Client: What is the target, and where is its site?

Consultant: It is an ankyrin repeat protein from Megamimivirinae, possibly just one domain. The site spans helices and loops, including the end of the chain.

Client: The target sequence is: MMKMIIDNGFKVPYDTCMKIACKNGSLDVVKFLVEGKYYTYKLCEHCAVTLAFEHNHVDILKYLIDNNYIKYNVRFLLKSIELVMNRKYYDSLIYISTLSNFNKSKIIMVAKKNQIDVRDIFANIKLKYIYF

My starting antibody Fv is: VH: QVQLQQSDAELVKPGASVKISCKASGYNFTAYNLHWAKQKPEQGLEWIGYINPDDGDTKYNEKFKGKATLTADKSSSTAYMQLNSLTSEDSAVYFCKRRGYPHWGQGTTLTVSS VL: DIQMTQSPASLSVSVGETVTITCRASENIDDDLAWYQQKQGKSPQLLVYAADDLKDGVPSRFSGSGSGTQYSLKINSLQSEDFGSYYCQHSDDNTVTFGGGTRLEIK

Consultant: Binder residues carry HC for heavy chain or LC for light chain, numbered sequentially along each; unprefixed residues are the target's. All structures, and every verdict on whether binding rises, falls or holds, come from computation rather than measurement.

Client: What about serine in place of LC Asp52 in CDR-L2, with proline in place of LC Gln89 in CDR-L3?

Consultant: That mutant is expected to hurt, so the start remains the current lead. LC Asp52 forms a salt bridge with Lys126, and LC Gln89 rests against Phe132. Serine lacks the charge and proline may distort the backbone, but the mutant has no reliable model to support either explanation.

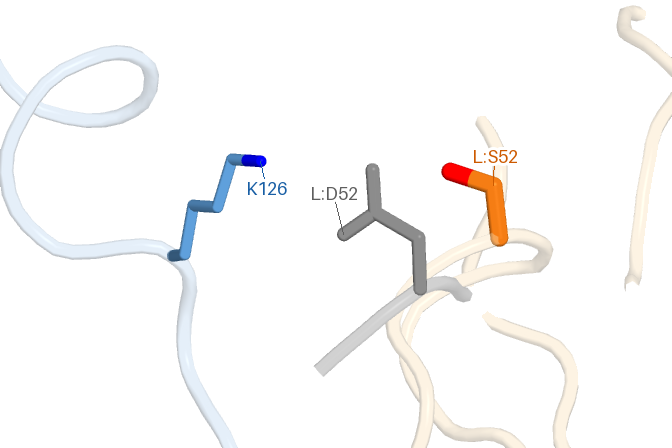
Serine in place of LC Asp52 near target Lys126, with the old side chain gray, the new one orange and the target blue. The close-ups each come from a single predicted structure, whose polar contacts are dashed; the text goes by what most predictions agree on, which may be fewer bonds.

Client: And isoleucine in place of HC Lys97, in CDR-H3?

Consultant: It is expected to reduce affinity. The lysine lies against Phe132 and hydrogen bonds to its backbone. The new pose is uncertain, but isoleucine's side chain cannot supply that bond, which probably matters.

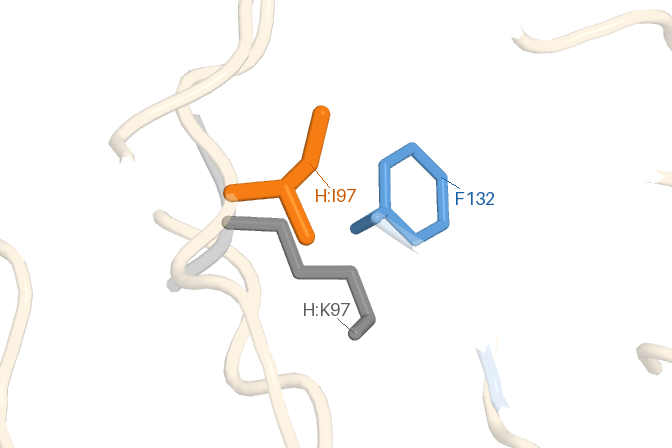
Isoleucine in place of HC Lys97, beside target Phe132.

Client: Leucine in place of HC Asn28 in CDR-H1, plus tyrosine in place of LC Asp32 in CDR-L1?

Consultant: This pair is expected to help and becomes the current lead. Leucine gives up asparagine's hydrogen bonds to Ile65 and Asn68, keeps the backbone bond to Asp66, and packs against all three. Tyrosine trades a salt bridge with Lys104 for packing. Hydrogen bonds around Ser100 also rearrange, and HC Asp54 gains one to Asn101. Nonpolar contact may suit these spots, though neither substitution can be credited alone.

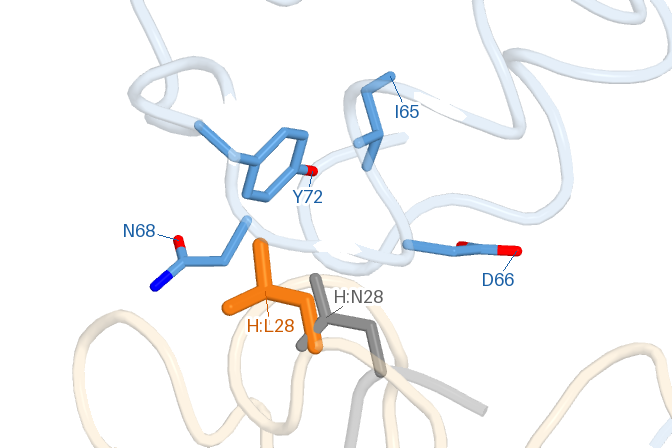
Leucine in place of HC Asn28, with target Ile65, Asp66, Asn68 and Tyr72.

Client: How does phenylalanine in place of HC Gly100 in CDR-H3 fare, with asparagine in place of LC Asp93 in CDR-L3?

Consultant: It is expected to hurt badly. In the current lead, the glycine bonds backbone to backbone with Tyr131, while the aspartate touches Asn103 and Lys104 and bonds to the latter's backbone. No dependable pose emerges, so crowding by the ring and loss of charge are only possibilities.

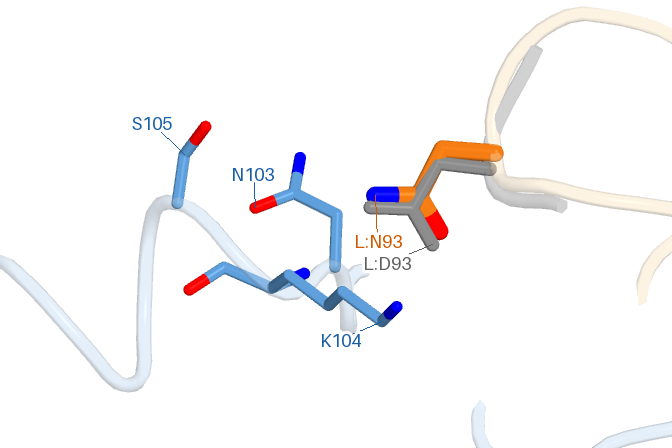
Asparagine in place of LC Asp93, laid onto the earlier pose near target Asn103, Lys104 and Ser105.

Client: Glutamate in place of HC Asp54 in CDR-H2, and arginine in place of LC Asp93?

Consultant: Together they are expected to reduce affinity sharply. The mutant cannot be placed with confidence. Longer glutamate might disturb the hydrogen bond to Asn101, and arginine might be repelled by Lys104.

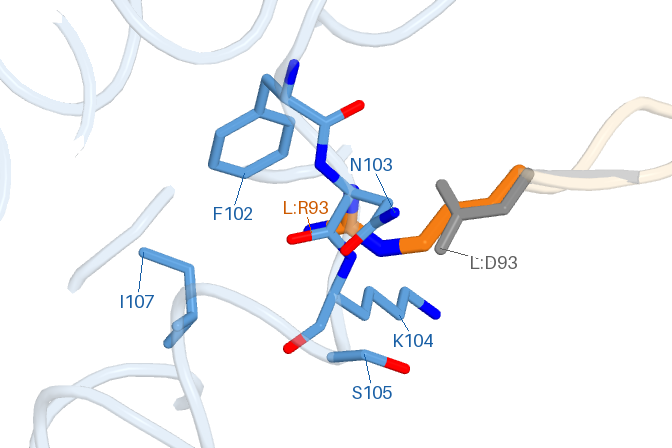
Arginine in place of LC Asp93, overlaid on the earlier pose near target Asn103, Lys104 and Ser105.

Client: Suppose arginine in place of LC Asp93 comes with threonine in place of HC Asn52, in CDR-H2?

Consultant: That too is expected to hurt severely, and its pose is unresolved. HC Asn52 also hydrogen bonds to Asn101, which threonine may not reach. Suspicion falls on losing LC Asp93, but these mutants never change it alone.

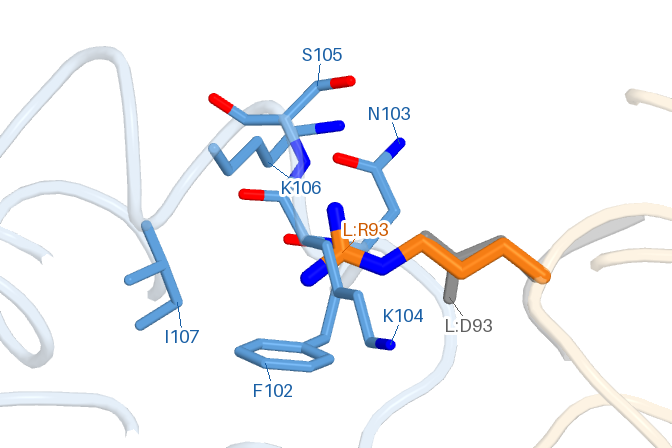
Arginine in place of LC Asp93, set on the earlier pose beside target Phe102 through Ile107.

Client: What does glycine in place of LC Ser91, in CDR-L3, do?

Consultant: Affinity is expected to stay about level, so the current lead stands. Serine only grazes Ile130, Tyr131 and Phe132, and glycine just brushes Tyr131. Other binder residues gain packing on Tyr131 and lose it on Lys104, perhaps an even trade.

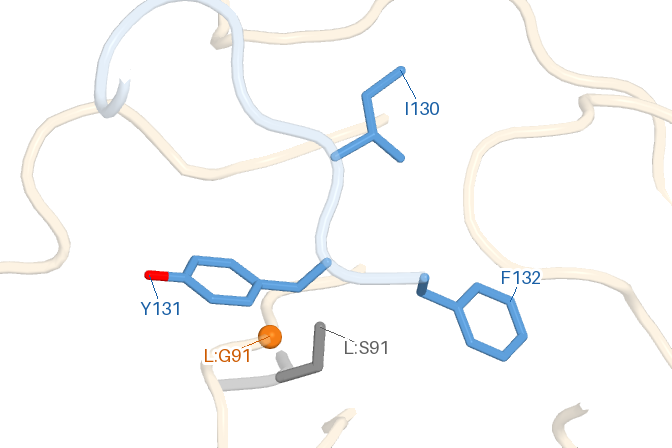
Glycine in place of LC Ser91, with target Ile130, Tyr131 and Phe132.

Client: Phenylalanine in place of HC Ala31 in CDR-H1, with proline in place of HC Asn52?

Consultant: These are expected to reduce affinity greatly. The alanine sits against Tyr72 while its backbone bonds to Ser100. A ring may not fit there, and proline cannot reproduce asparagine's bond to Asn101. Without a trustworthy pose, that remains inference.

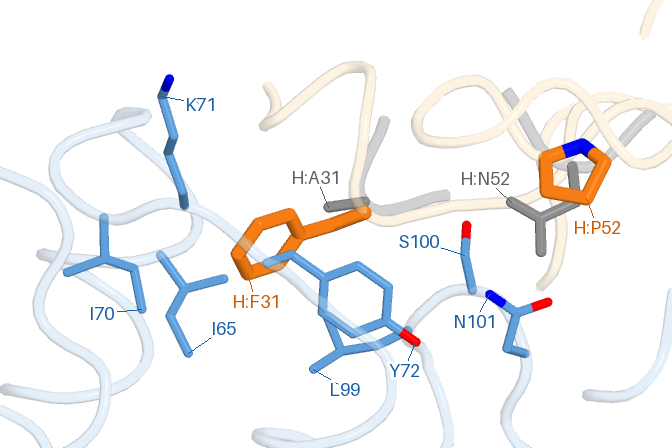
Phenylalanine in place of HC Ala31 and proline in place of HC Asn52, near target Tyr72, Ser100 and Asn101.

Client: Within CDR-H3, tyrosine in place of HC Gly100 and phenylalanine in place of HC Tyr101?

Consultant: The pair is expected to hurt, and its contacts are uncertain. HC Tyr101 hardly reaches Tyr131, whereas the glycine bonds to its backbone. Both mutants with a ring replacing this glycine lose ground, suggesting a need for smallness or flexibility, though each carries another substitution.

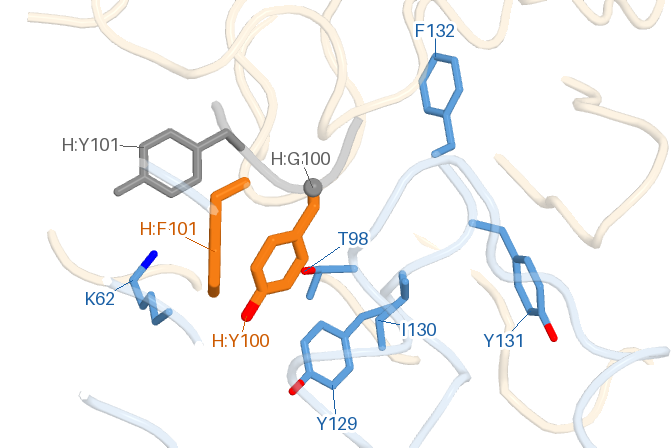
Tyrosine in place of HC Gly100 and phenylalanine in place of HC Tyr101, near target Lys62, Thr98 and Tyr131.

Client: Valine in place of HC His35, in CDR-H1?

Consultant: This substitution is expected to enhance affinity and joins the current lead. Both side chains contact Phe132, but smaller, nonpolar valine may seat the ring better. HC Gly100 gains a backbone bond to Phe132, HC Arg98 a salt bridge to Asp66, and HC Tyr101 contact with Lys62, while LC Tyr32 leaves Lys104.

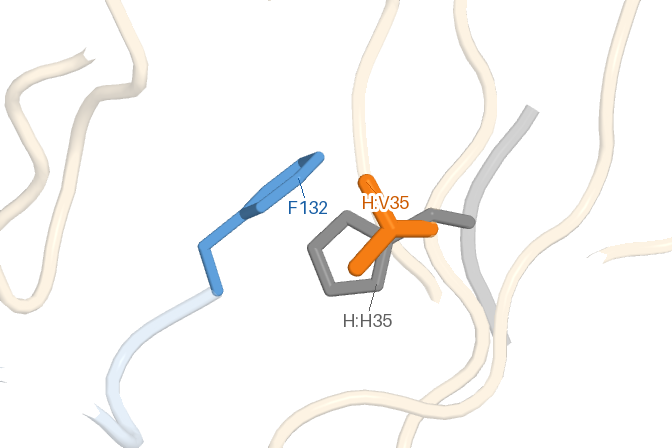
Valine in place of HC His35, beside target Phe132.

Client: And tyrosine in place of HC Arg98, in CDR-H3?

Consultant: It is expected to hurt a great deal. Arginine pairs with Asp66 despite the positive Lys62 nearby; tyrosine makes no lasting contact. The HC Gly100 bond to Phe132 goes too. New LC hydrogen bonds to Ile130 and Phe132 do not compensate, so the salt bridge appears to be an anchor.

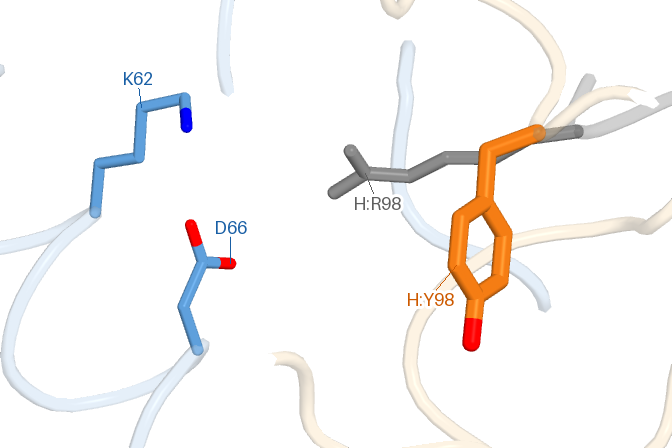
Tyrosine in place of HC Arg98, with target Lys62 and Asp66.

Client: How about tyrosine in place of both HC Arg99 in CDR-H3 and LC Asp92 in CDR-L3?

Consultant: That mutant is expected to reduce affinity steeply. Arginine bonds to the backbones of Ser97 and Ile130 and lies against Tyr131 and Phe132. Its replacement touches Thr98, Ile130 and Tyr131 without those bonds. LC Asp92 merely skims Tyr131, and tyrosine there holds no contact, so the arginine is the likelier loss.

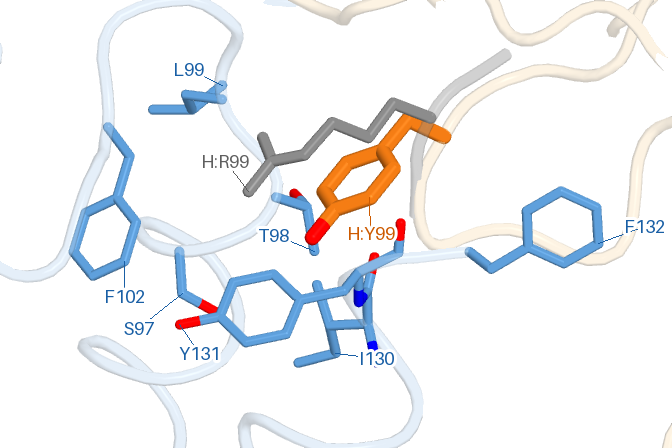
Tyrosine in place of HC Arg99, near target Ser97, Thr98, Ile130 and Tyr131.

Client: Phenylalanine in place of LC Leu33 in CDR-L1, with glycine in place of LC Ser91?

Consultant: The combination is expected to help, and both carry forward. Neither leucine nor phenylalanine steadily touches the target, and glycine, like serine, makes only glancing contact. Phe132 gains HC Trp47 as a neighbour and loses LC Gln89. The contacts explain little here. Glycine alone is neutral in an earlier lead, so internal repacking around the phenylalanine may contribute.

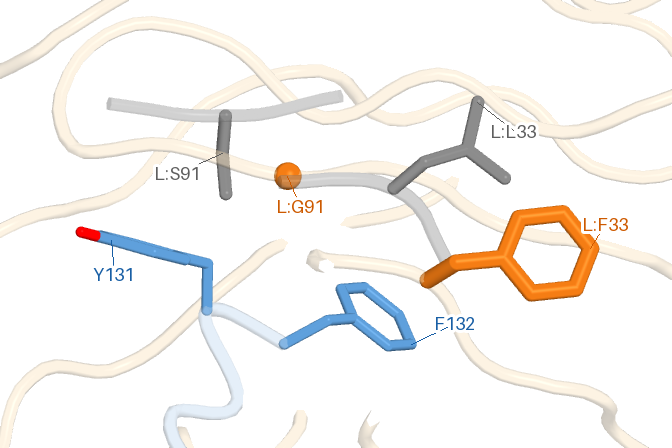
Glycine in place of LC Ser91 and phenylalanine in place of LC Leu33, with target Tyr131 and Phe132.

Client: Aspartate in place of LC Ala50 in CDR-L2, and glutamate in place of LC Asp92?

Consultant: They are expected to hurt heavily. The original residues scarcely meet the target, whereas the new aspartate touches Lys126 and the glutamate forms a salt bridge with Lys104. However, HC Arg98 loses Asp66, and some LC packing on Tyr131 and Phe132 disappears. The new contacts may pull the binder away from more valuable ones.

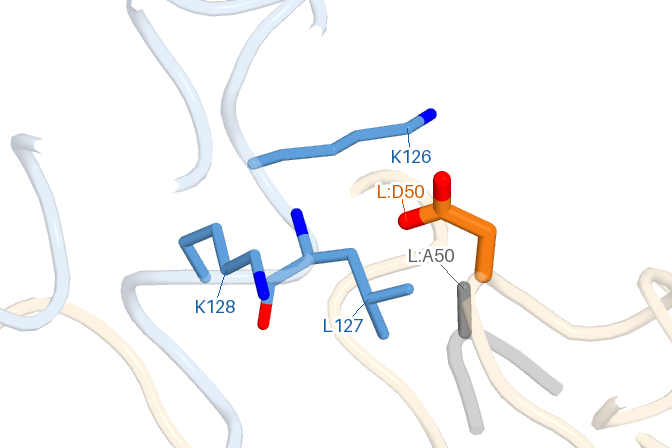
Aspartate in place of LC Ala50, near target Lys126, Leu127 and Lys128.

Client: Which design is best overall?

Consultant: The one carrying HC Leu28, HC Val35, LC Tyr32, LC Phe33 and LC Gly91. It is predicted to bind far better than the start, with moderate confidence in its interface. Its sequence is: VH: QVQLQQSDAELVKPGASVKISCKASGYLFTAYNLVWAKQKPEQGLEWIGYINPDDGDTKYNEKFKGKATLTADKSSSTAYMQLNSLTSEDSAVYFCKRRGYPHWGQGTTLTVSS VL: DIQMTQSPASLSVSVGETVTITCRASENIDDYFAWYQQKQGKSPQLLVYAADDLKDGVPSRFSGSGSGTQYSLKINSLQSEDFGSYYCQHGDDNTVTFGGGTRLEIK

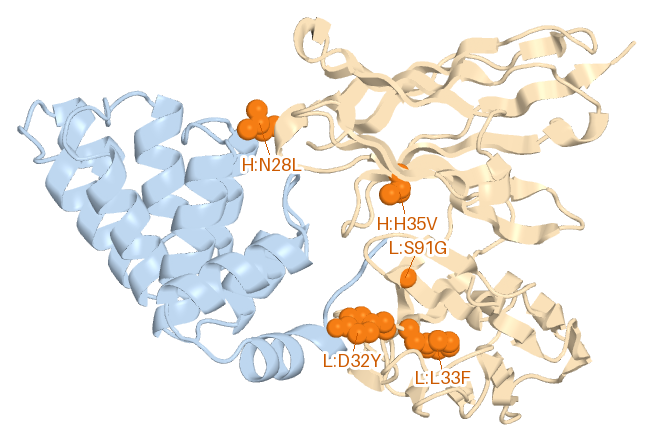
The whole final complex, target pale blue and binder pale orange, with side chains that differ from the start as orange spheres.

Client: So what does this target want?

Consultant: The predictions favor a nonpolar pocket for Phe132, lined by HC Val35, HC Trp47, HC Trp104, LC Val96 and LC Phe98. In CDR-H3 they favor long, positive side chains: HC Lys97 for the Phe132 backbone, HC Arg98 for Asp66, and probably HC Arg99 against Tyr131.

On the weaker evidence of paired substitutions, they favor packing from HC Leu28 and LC Tyr32, small HC Ala31 and HC Gly100, hydrogen bonds from HC Asn52 and HC Asp54 to Asn101, and acidic LC Asp93 beside Lys104. They argue against aromatic rings replacing those small residues or arginines, prolines at the contact positions tried, and new charge pairs that cost the central contacts.